# Tuning a minibinder against a Thermofilaceae thioredoxin domain

The binder covers a strand and a neighboring helix on a thioredoxin domain-containing protein from Thermofilaceae. The strand offers backbone hydrogen bonds, and the helix presents both charged and hydrophobic side chains. All structures and binding effects described here are computed, and none is measured.

Target sequence: MTEVYAQPGPGTPNGLYVYSREKRGWVLLDRFWLGDNGVHVIYFDNTFCPACRRFDKAWFTFVEKSADRADNTYFMIALCDWFARQCSSEHSKRLFEIFDVHVSPTILFLLRENGKIKRSLKNEGSMTLDRLTLTYALFTATL

Starting binder, 73 residues: MSVEILRLRVDDDEVALAPPAPSSPTVEISRDGRVIRIRARSRDDGERWLFTIDLEPDDDGRLVPREITQRAV

At the start, binder strand 6 pairs with the target's S120, K122 and E124. Strands 1 and 2 reach the helix at L134 and L138, while W49 on strand 5 lies against R131. Residues numbered above 100 always belong to the target. Each mutant is compared with the parent, the best design up to that point.

## I to V at position 5

What does shortening this strand 1 side chain do? The modelled interaction gets stronger. Valine rests on the target's L138 just as isoleucine does. Elsewhere, the binder's P20 meets L134 and D45 forms a salt bridge with R131, while A18 loses its backbone hydrogen bond to R131. The smaller side chain may let the binder settle differently against the helix. This mutant becomes the parent.

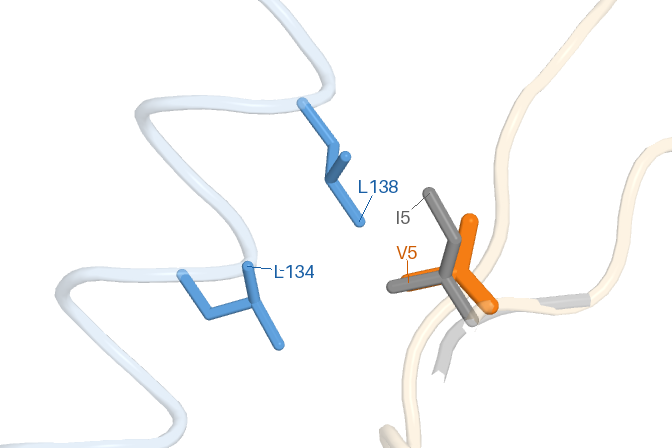
I to V at position 5 near L134 and L138, with the old side chain gray, the new one orange and target residues blue. Each close-up shows one of several predicted models, with close polar atoms joined by dashes; some don't hold up in repeat predictions, and the text doesn't count them.

## V to L at position 3, P to I at position 19

How does the binder take these mutations in strands 1 and 2? It is predicted to bind much more tightly. V3 contacts only L134, whereas the longer leucine also reaches D130 and R131. I19 has no lasting target contact, where proline grazes R131. The D13 and D45 salt bridges and the P20 contact disappear. Wider coverage of the helix is a plausible cause, though the mutations are not separated. Both carry forward.

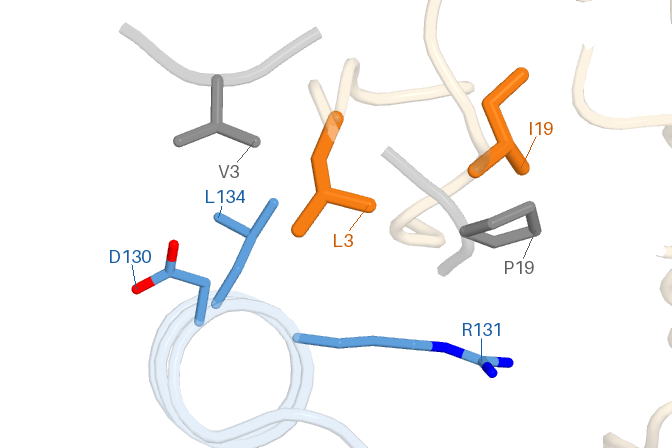
V to L at position 3 and P to I at position 19 with D130, R131 and L134, the old binder overlaid on the new pose.

## L to Y at position 17, Q to M at position 70

What comes of tyrosine in strand 2 and methionine in strand 6? The predicted effect is strongly negative. Y17 leans on the target's L121, which leucine only brushes. M70 preserves the backbone pairing but lacks glutamine's hydrogen bond to N123 and its contact with L121. W49 also leaves R131. Losing the polar amide may be costly, but so may tyrosine's bulk. The parent stays.

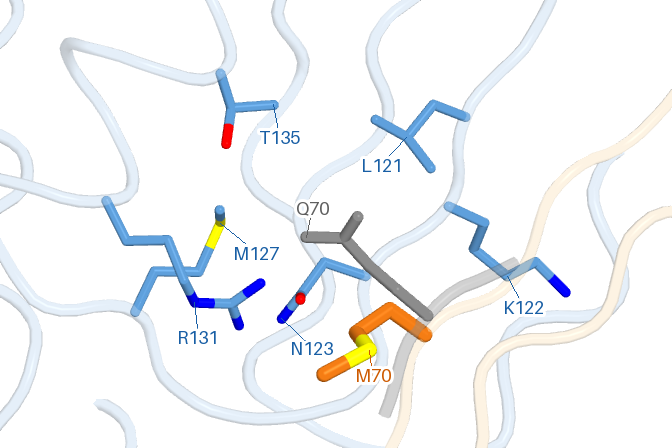
Q to M at position 70, with L121, K122, N123, M127, R131 and T135.

## R to Y at position 66, Q to L at position 70

And if both mutations fall in strand 6? The modelled interaction gets far weaker, with no reliable placement of the binder. In the parent, R66 hydrogen-bonds to the backbone of K118 and pairs with S120, while Q70 hydrogen-bonds to N123. Leucine cannot replace that amide, but without a trustworthy pose the cause remains uncertain. Neither mutation is kept.

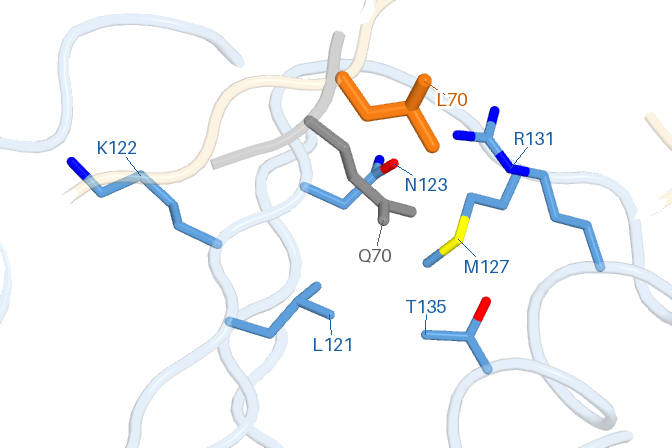
Q to L at position 70, placed on the parent's pose near L121, N123 and R131.

## V to D at position 15, P to D at position 65

How do aspartates fare in strands 2 and 6? This mutant is predicted to bind much more weakly, and again no dependable pose emerges. The original residues both sit at the fringe of the target's R119, so acids might seem a natural match. Aspartate is a poor strand former and costly to bury, however, which may outweigh any attraction. The parent is unchanged.

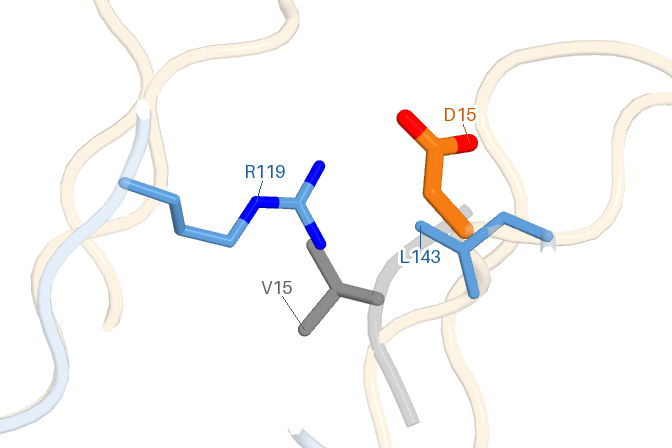
V to D at position 15, placed on the parent's pose beside R119 and L143.

## V to K at position 35, E to R at position 67

Does added positive charge matter here? Predicted binding is about the same. Position 35, in strand 4, stays clear of the target, and position 67, in strand 6, only skims S120 with either charge. Neither side chain seems to have much to engage, and neither mutation is adopted.

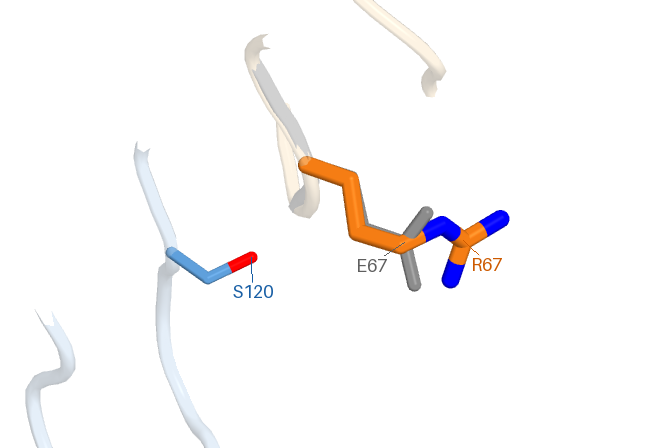
E to R at position 67, beside S120.

## A to P at position 18, P to V at position 57

What happens when strand 2 gains a proline and strand 5 loses one? The modelled interaction weakens sharply. The binder shifts, with P18 on L121 and L138 where alanine sits on L134. L3 loses D130 and R131, and V5 loses L138. Position 57 stays away from the target throughout, so a distorted strand 2 is the likelier, though unproven, explanation. Both mutations are dropped.

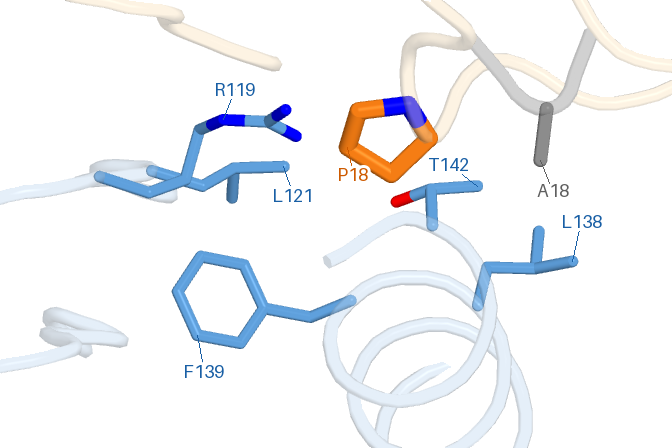
A to P at position 18 with L121, L138 and F139, the old binder overlaid on the new pose.

## F to Y at position 51, P to W at position 65

What do these aromatic side chains in strands 5 and 6 do? The predicted effect is positive. Y51 hydrogen-bonds to the target's R131, which phenylalanine, lacking a hydroxyl, only brushes. W65 lies against R119 and F139 and makes a backbone hydrogen bond to R119, where the parent's proline makes little contact. D13 regains its salt bridge to R119 as E14 loses its backbone bond there. Either mutation could account for the gain, and both enter the parent.

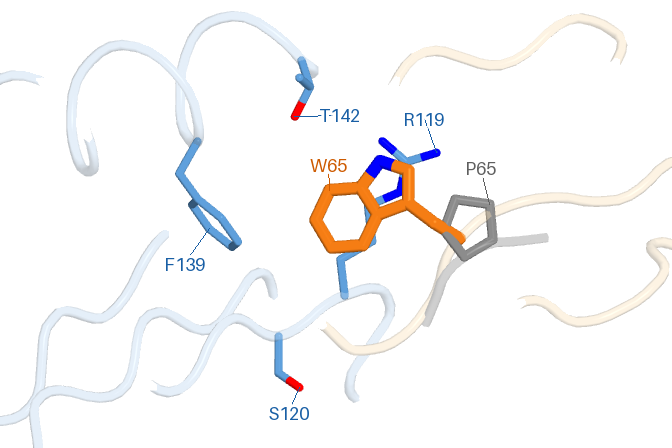
P to W at position 65, with R119, S120, F139 and T142.

## P to E at position 20

How does a glutamate do at this spot in strand 2? The mutant is predicted to bind more weakly. Proline grazes R131, and glutamate grazes T128 and R131 without forming a salt bridge. The contacts do not explain the loss, though proline's rigidity may be useful here. P20 stays.

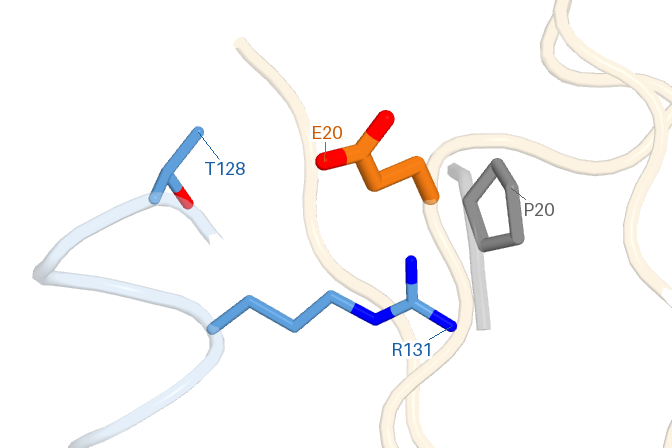
P to E at position 20, near T128 and R131.

## I to A at position 19, A to P at position 72

What follows from mutating strand 2 and the end of strand 6 together? The modelled interaction hardly changes. Before and after, position 19 lies at the margin of R131 and position 72 at the margin of E124. Isoleucine therefore looks dispensable, hinting that L3 supplies the earlier gain. The parent is retained.

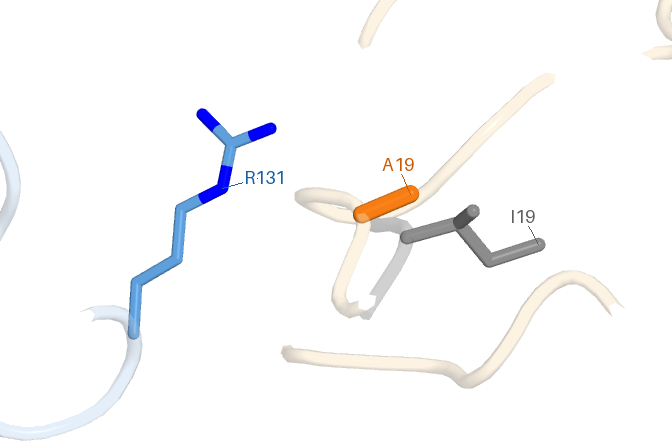
I to A at position 19, beside R131.

## L to S at position 17, I to V at position 68

What is the effect of smaller side chains in strands 2 and 6? It is predicted to be strongly negative. V68 keeps isoleucine's backbone pairing and its contact with L121, while S17, like leucine, scarcely reaches L138. These contacts offer no clear explanation. Lost hydrophobic bulk, perhaps within the binder itself, is one possibility. The mutant is set aside.

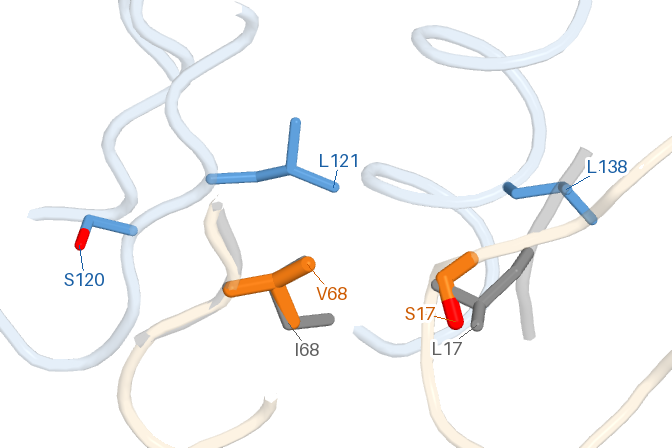
I to V at position 68 and L to S at position 17, with S120, L121 and L138.

## M to G at position 1, W to I at position 65

How does trimming the first residue and this strand 6 side chain play out? The modelled interaction gets much weaker. G1 loses methionine's faint touch on R131. I65 gives up tryptophan's packing on R119 and F139 and its backbone hydrogen bond. L3 also comes off the helix, and new salt bridges from D44 to R131 and R71 to E124 apparently cannot compensate. Either mutation may be responsible, and neither is kept.

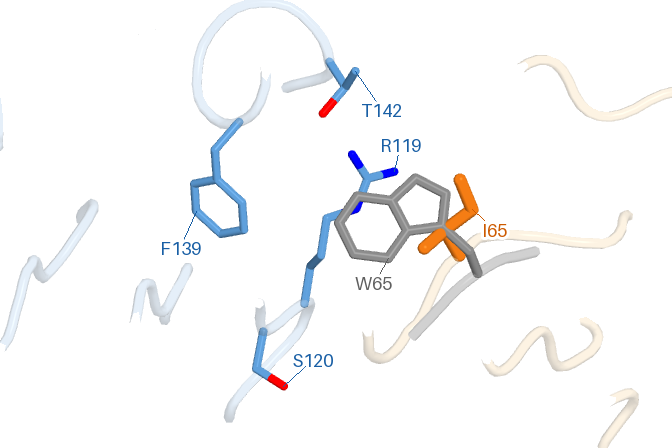
W to I at position 65, with R119, S120, F139 and T142.

## A to P at position 16

What does proline alone do at this point in strand 2? The predicted effect is negative. P16 keeps alanine's contact with L138 and adds T142, and D45 gains a salt bridge to R131. However, L3 loses D130, R131 and L134. Proline's constrained backbone may alter how the binder sits on the helix. Alanine remains.

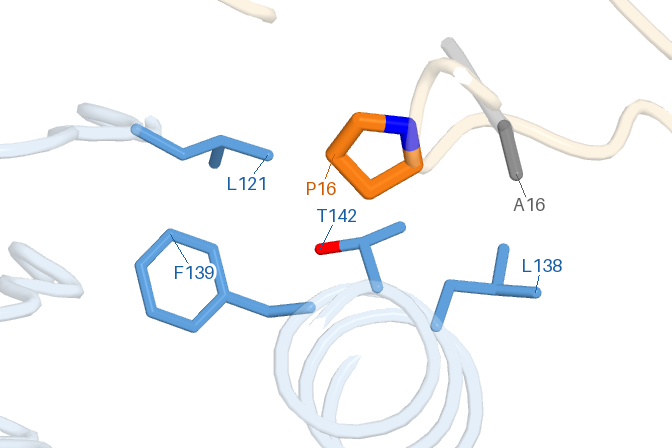
A to P at position 16, with L121, L138, F139 and T142.

## E to D at position 14

Does the length of this strand 2 acid matter? Predicted binding is essentially unchanged. Glutamate brushes the target's T142 and aspartate brushes L143, so neither seems to contribute much. The parent keeps E14.

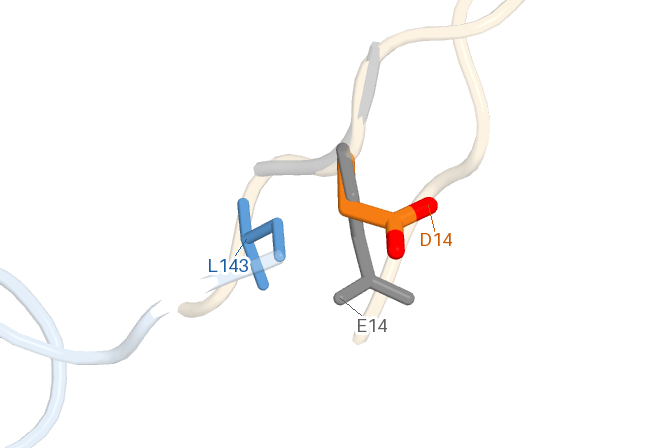
E to D at position 14, beside L143.

## A to G at position 16

What if this side chain is removed altogether? The predicted effect is neutral. Alanine's contact with L138 fades to a light touch, suggesting that its methyl group adds little and that proline's cost comes from the backbone. Glycine is not carried forward.

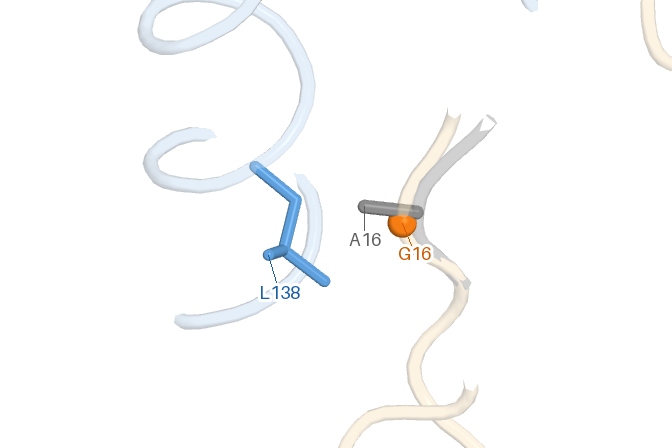
A to G at position 16, beside L138.

## E to K at position 67, Q to A at position 70

How does strand 6 respond to lysine and alanine? The mutant is predicted to bind far more weakly. K67 only skims S120, as glutamate does. A70 retains the backbone pairing but loses the N123 hydrogen bond and the L121 contact, and the binder shifts. Since arginine is tolerated at 67, the missing glutamine is the likelier cause. The parent stands.

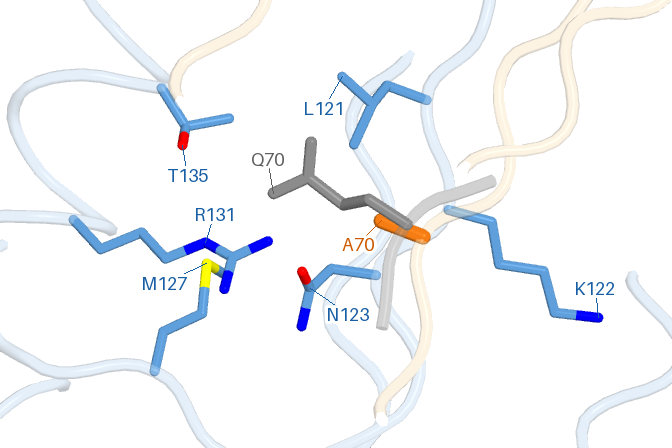
Q to A at position 70, with L121, K122, N123, M127, R131 and T135.

## L to M at position 3, L to P at position 17

What about methionine in strand 1 with proline in strand 2? The modelled interaction is much weaker. M3 covers D130, R131 and L134 just as leucine does. P17 grazes T142 instead of L138, and its neighbors suffer: D13 loses its salt bridge, A16 leaves L138, and A18 loses its backbone bond to R131. This points toward a disturbed strand 2, without clearing methionine. Both mutations are discarded.

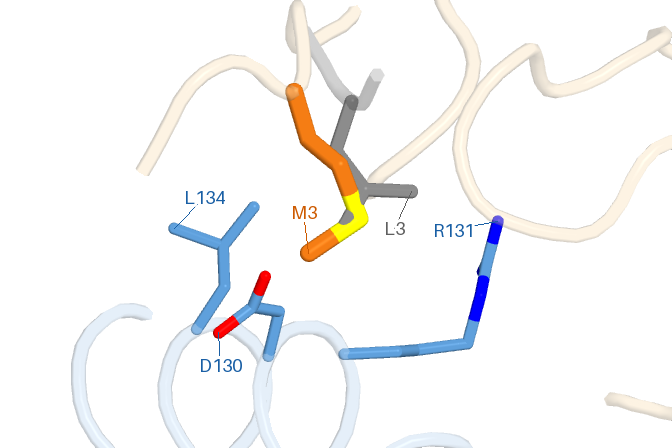
L to M at position 3, with D130, R131 and L134.

## A to L at position 16, E to Q at position 67

What do a bulkier residue in strand 2 and an uncharged one in strand 6 bring? Predicted binding stays about level. L16 reaches T142 as well as L138, and Q67 remains at the edge of S120. Position 16 seems to have room for leucine without rewarding it. The parent carries on.

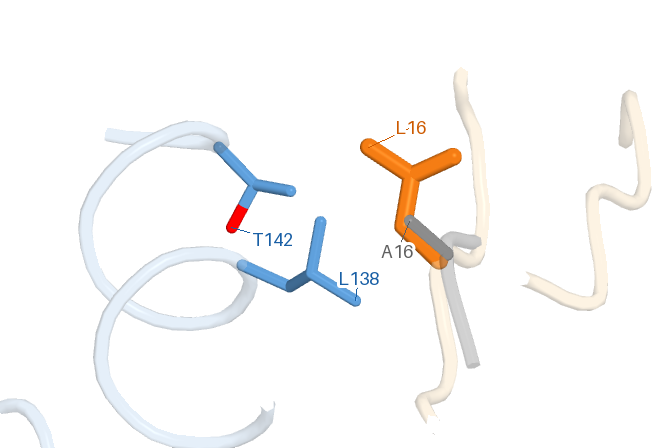
A to L at position 16, with L138 and T142.

## W to V at position 65

What does valine do in tryptophan's place on strand 6? The modelled interaction is about as strong. V65 loses the packing on R119 and F139 but keeps the backbone hydrogen bond to R119, and the binder's V15 now rests on that arginine. The large ring thus appears optional, so its absence alone is unlikely to explain the isoleucine mutant's result. W65 stays.

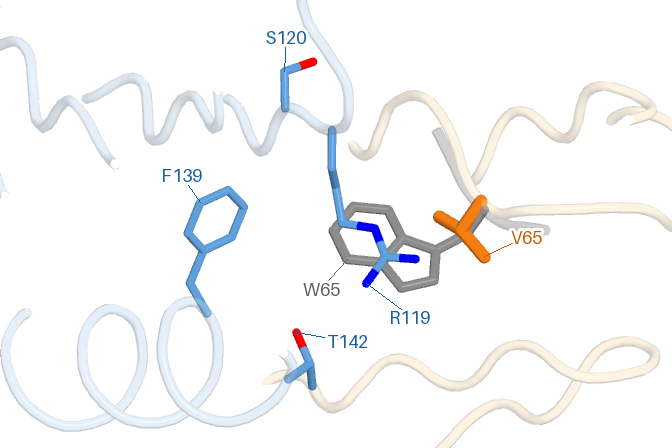
W to V at position 65, with R119, S120, F139 and T142.

## What this target wants

The best design combines L3, V5, I19, Y51 and W65. It has a confidently modelled interface and is predicted to bind much more tightly than the starting binder.

Final sequence: MSLEVLRLRVDDDEVALAIPAPSSPTVEISRDGRVIRIRARSRDDGERWLYTIDLEPDDDGRLVWREITQRAV

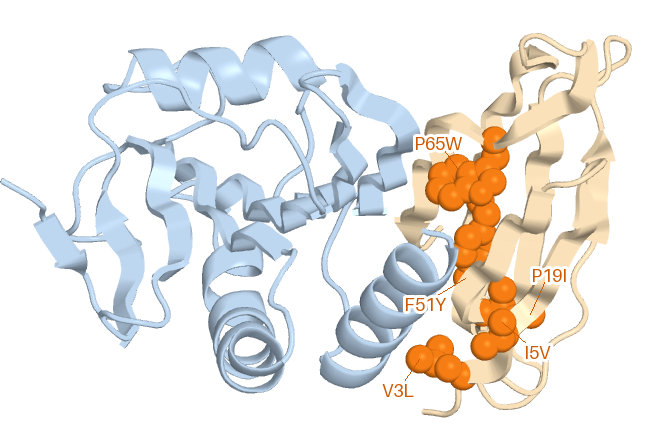
The final complex, with the target pale blue, the binder pale orange and side chains that differ from the start as orange spheres.

Along the target's strand, the predictions favor backbone pairing through binder positions 66, 68 and 70, with isoleucine at 68 against L121 and glutamine at 70 hydrogen-bonding to N123. At 65, tryptophan and valine both work, and both keep the backbone bond to R119.

On the helix, they favor aliphatic side chains: leucine at 3 across D130, R131 and L134, and valine at 5 against L134 and L138. W49 lies on R131, and tyrosine at 51 offers it a hydrogen bond.

Q70 and L17 look worth preserving, since every mutant replacing either is predicted to bind far more weakly, although each carries a second mutation. The predictions also argue against proline at 16 through 18, glutamate at 20, and aspartates at 15 and 65 together. Positions 14, 19, 35, 67 and 72 appear tolerant of the substitutions tried.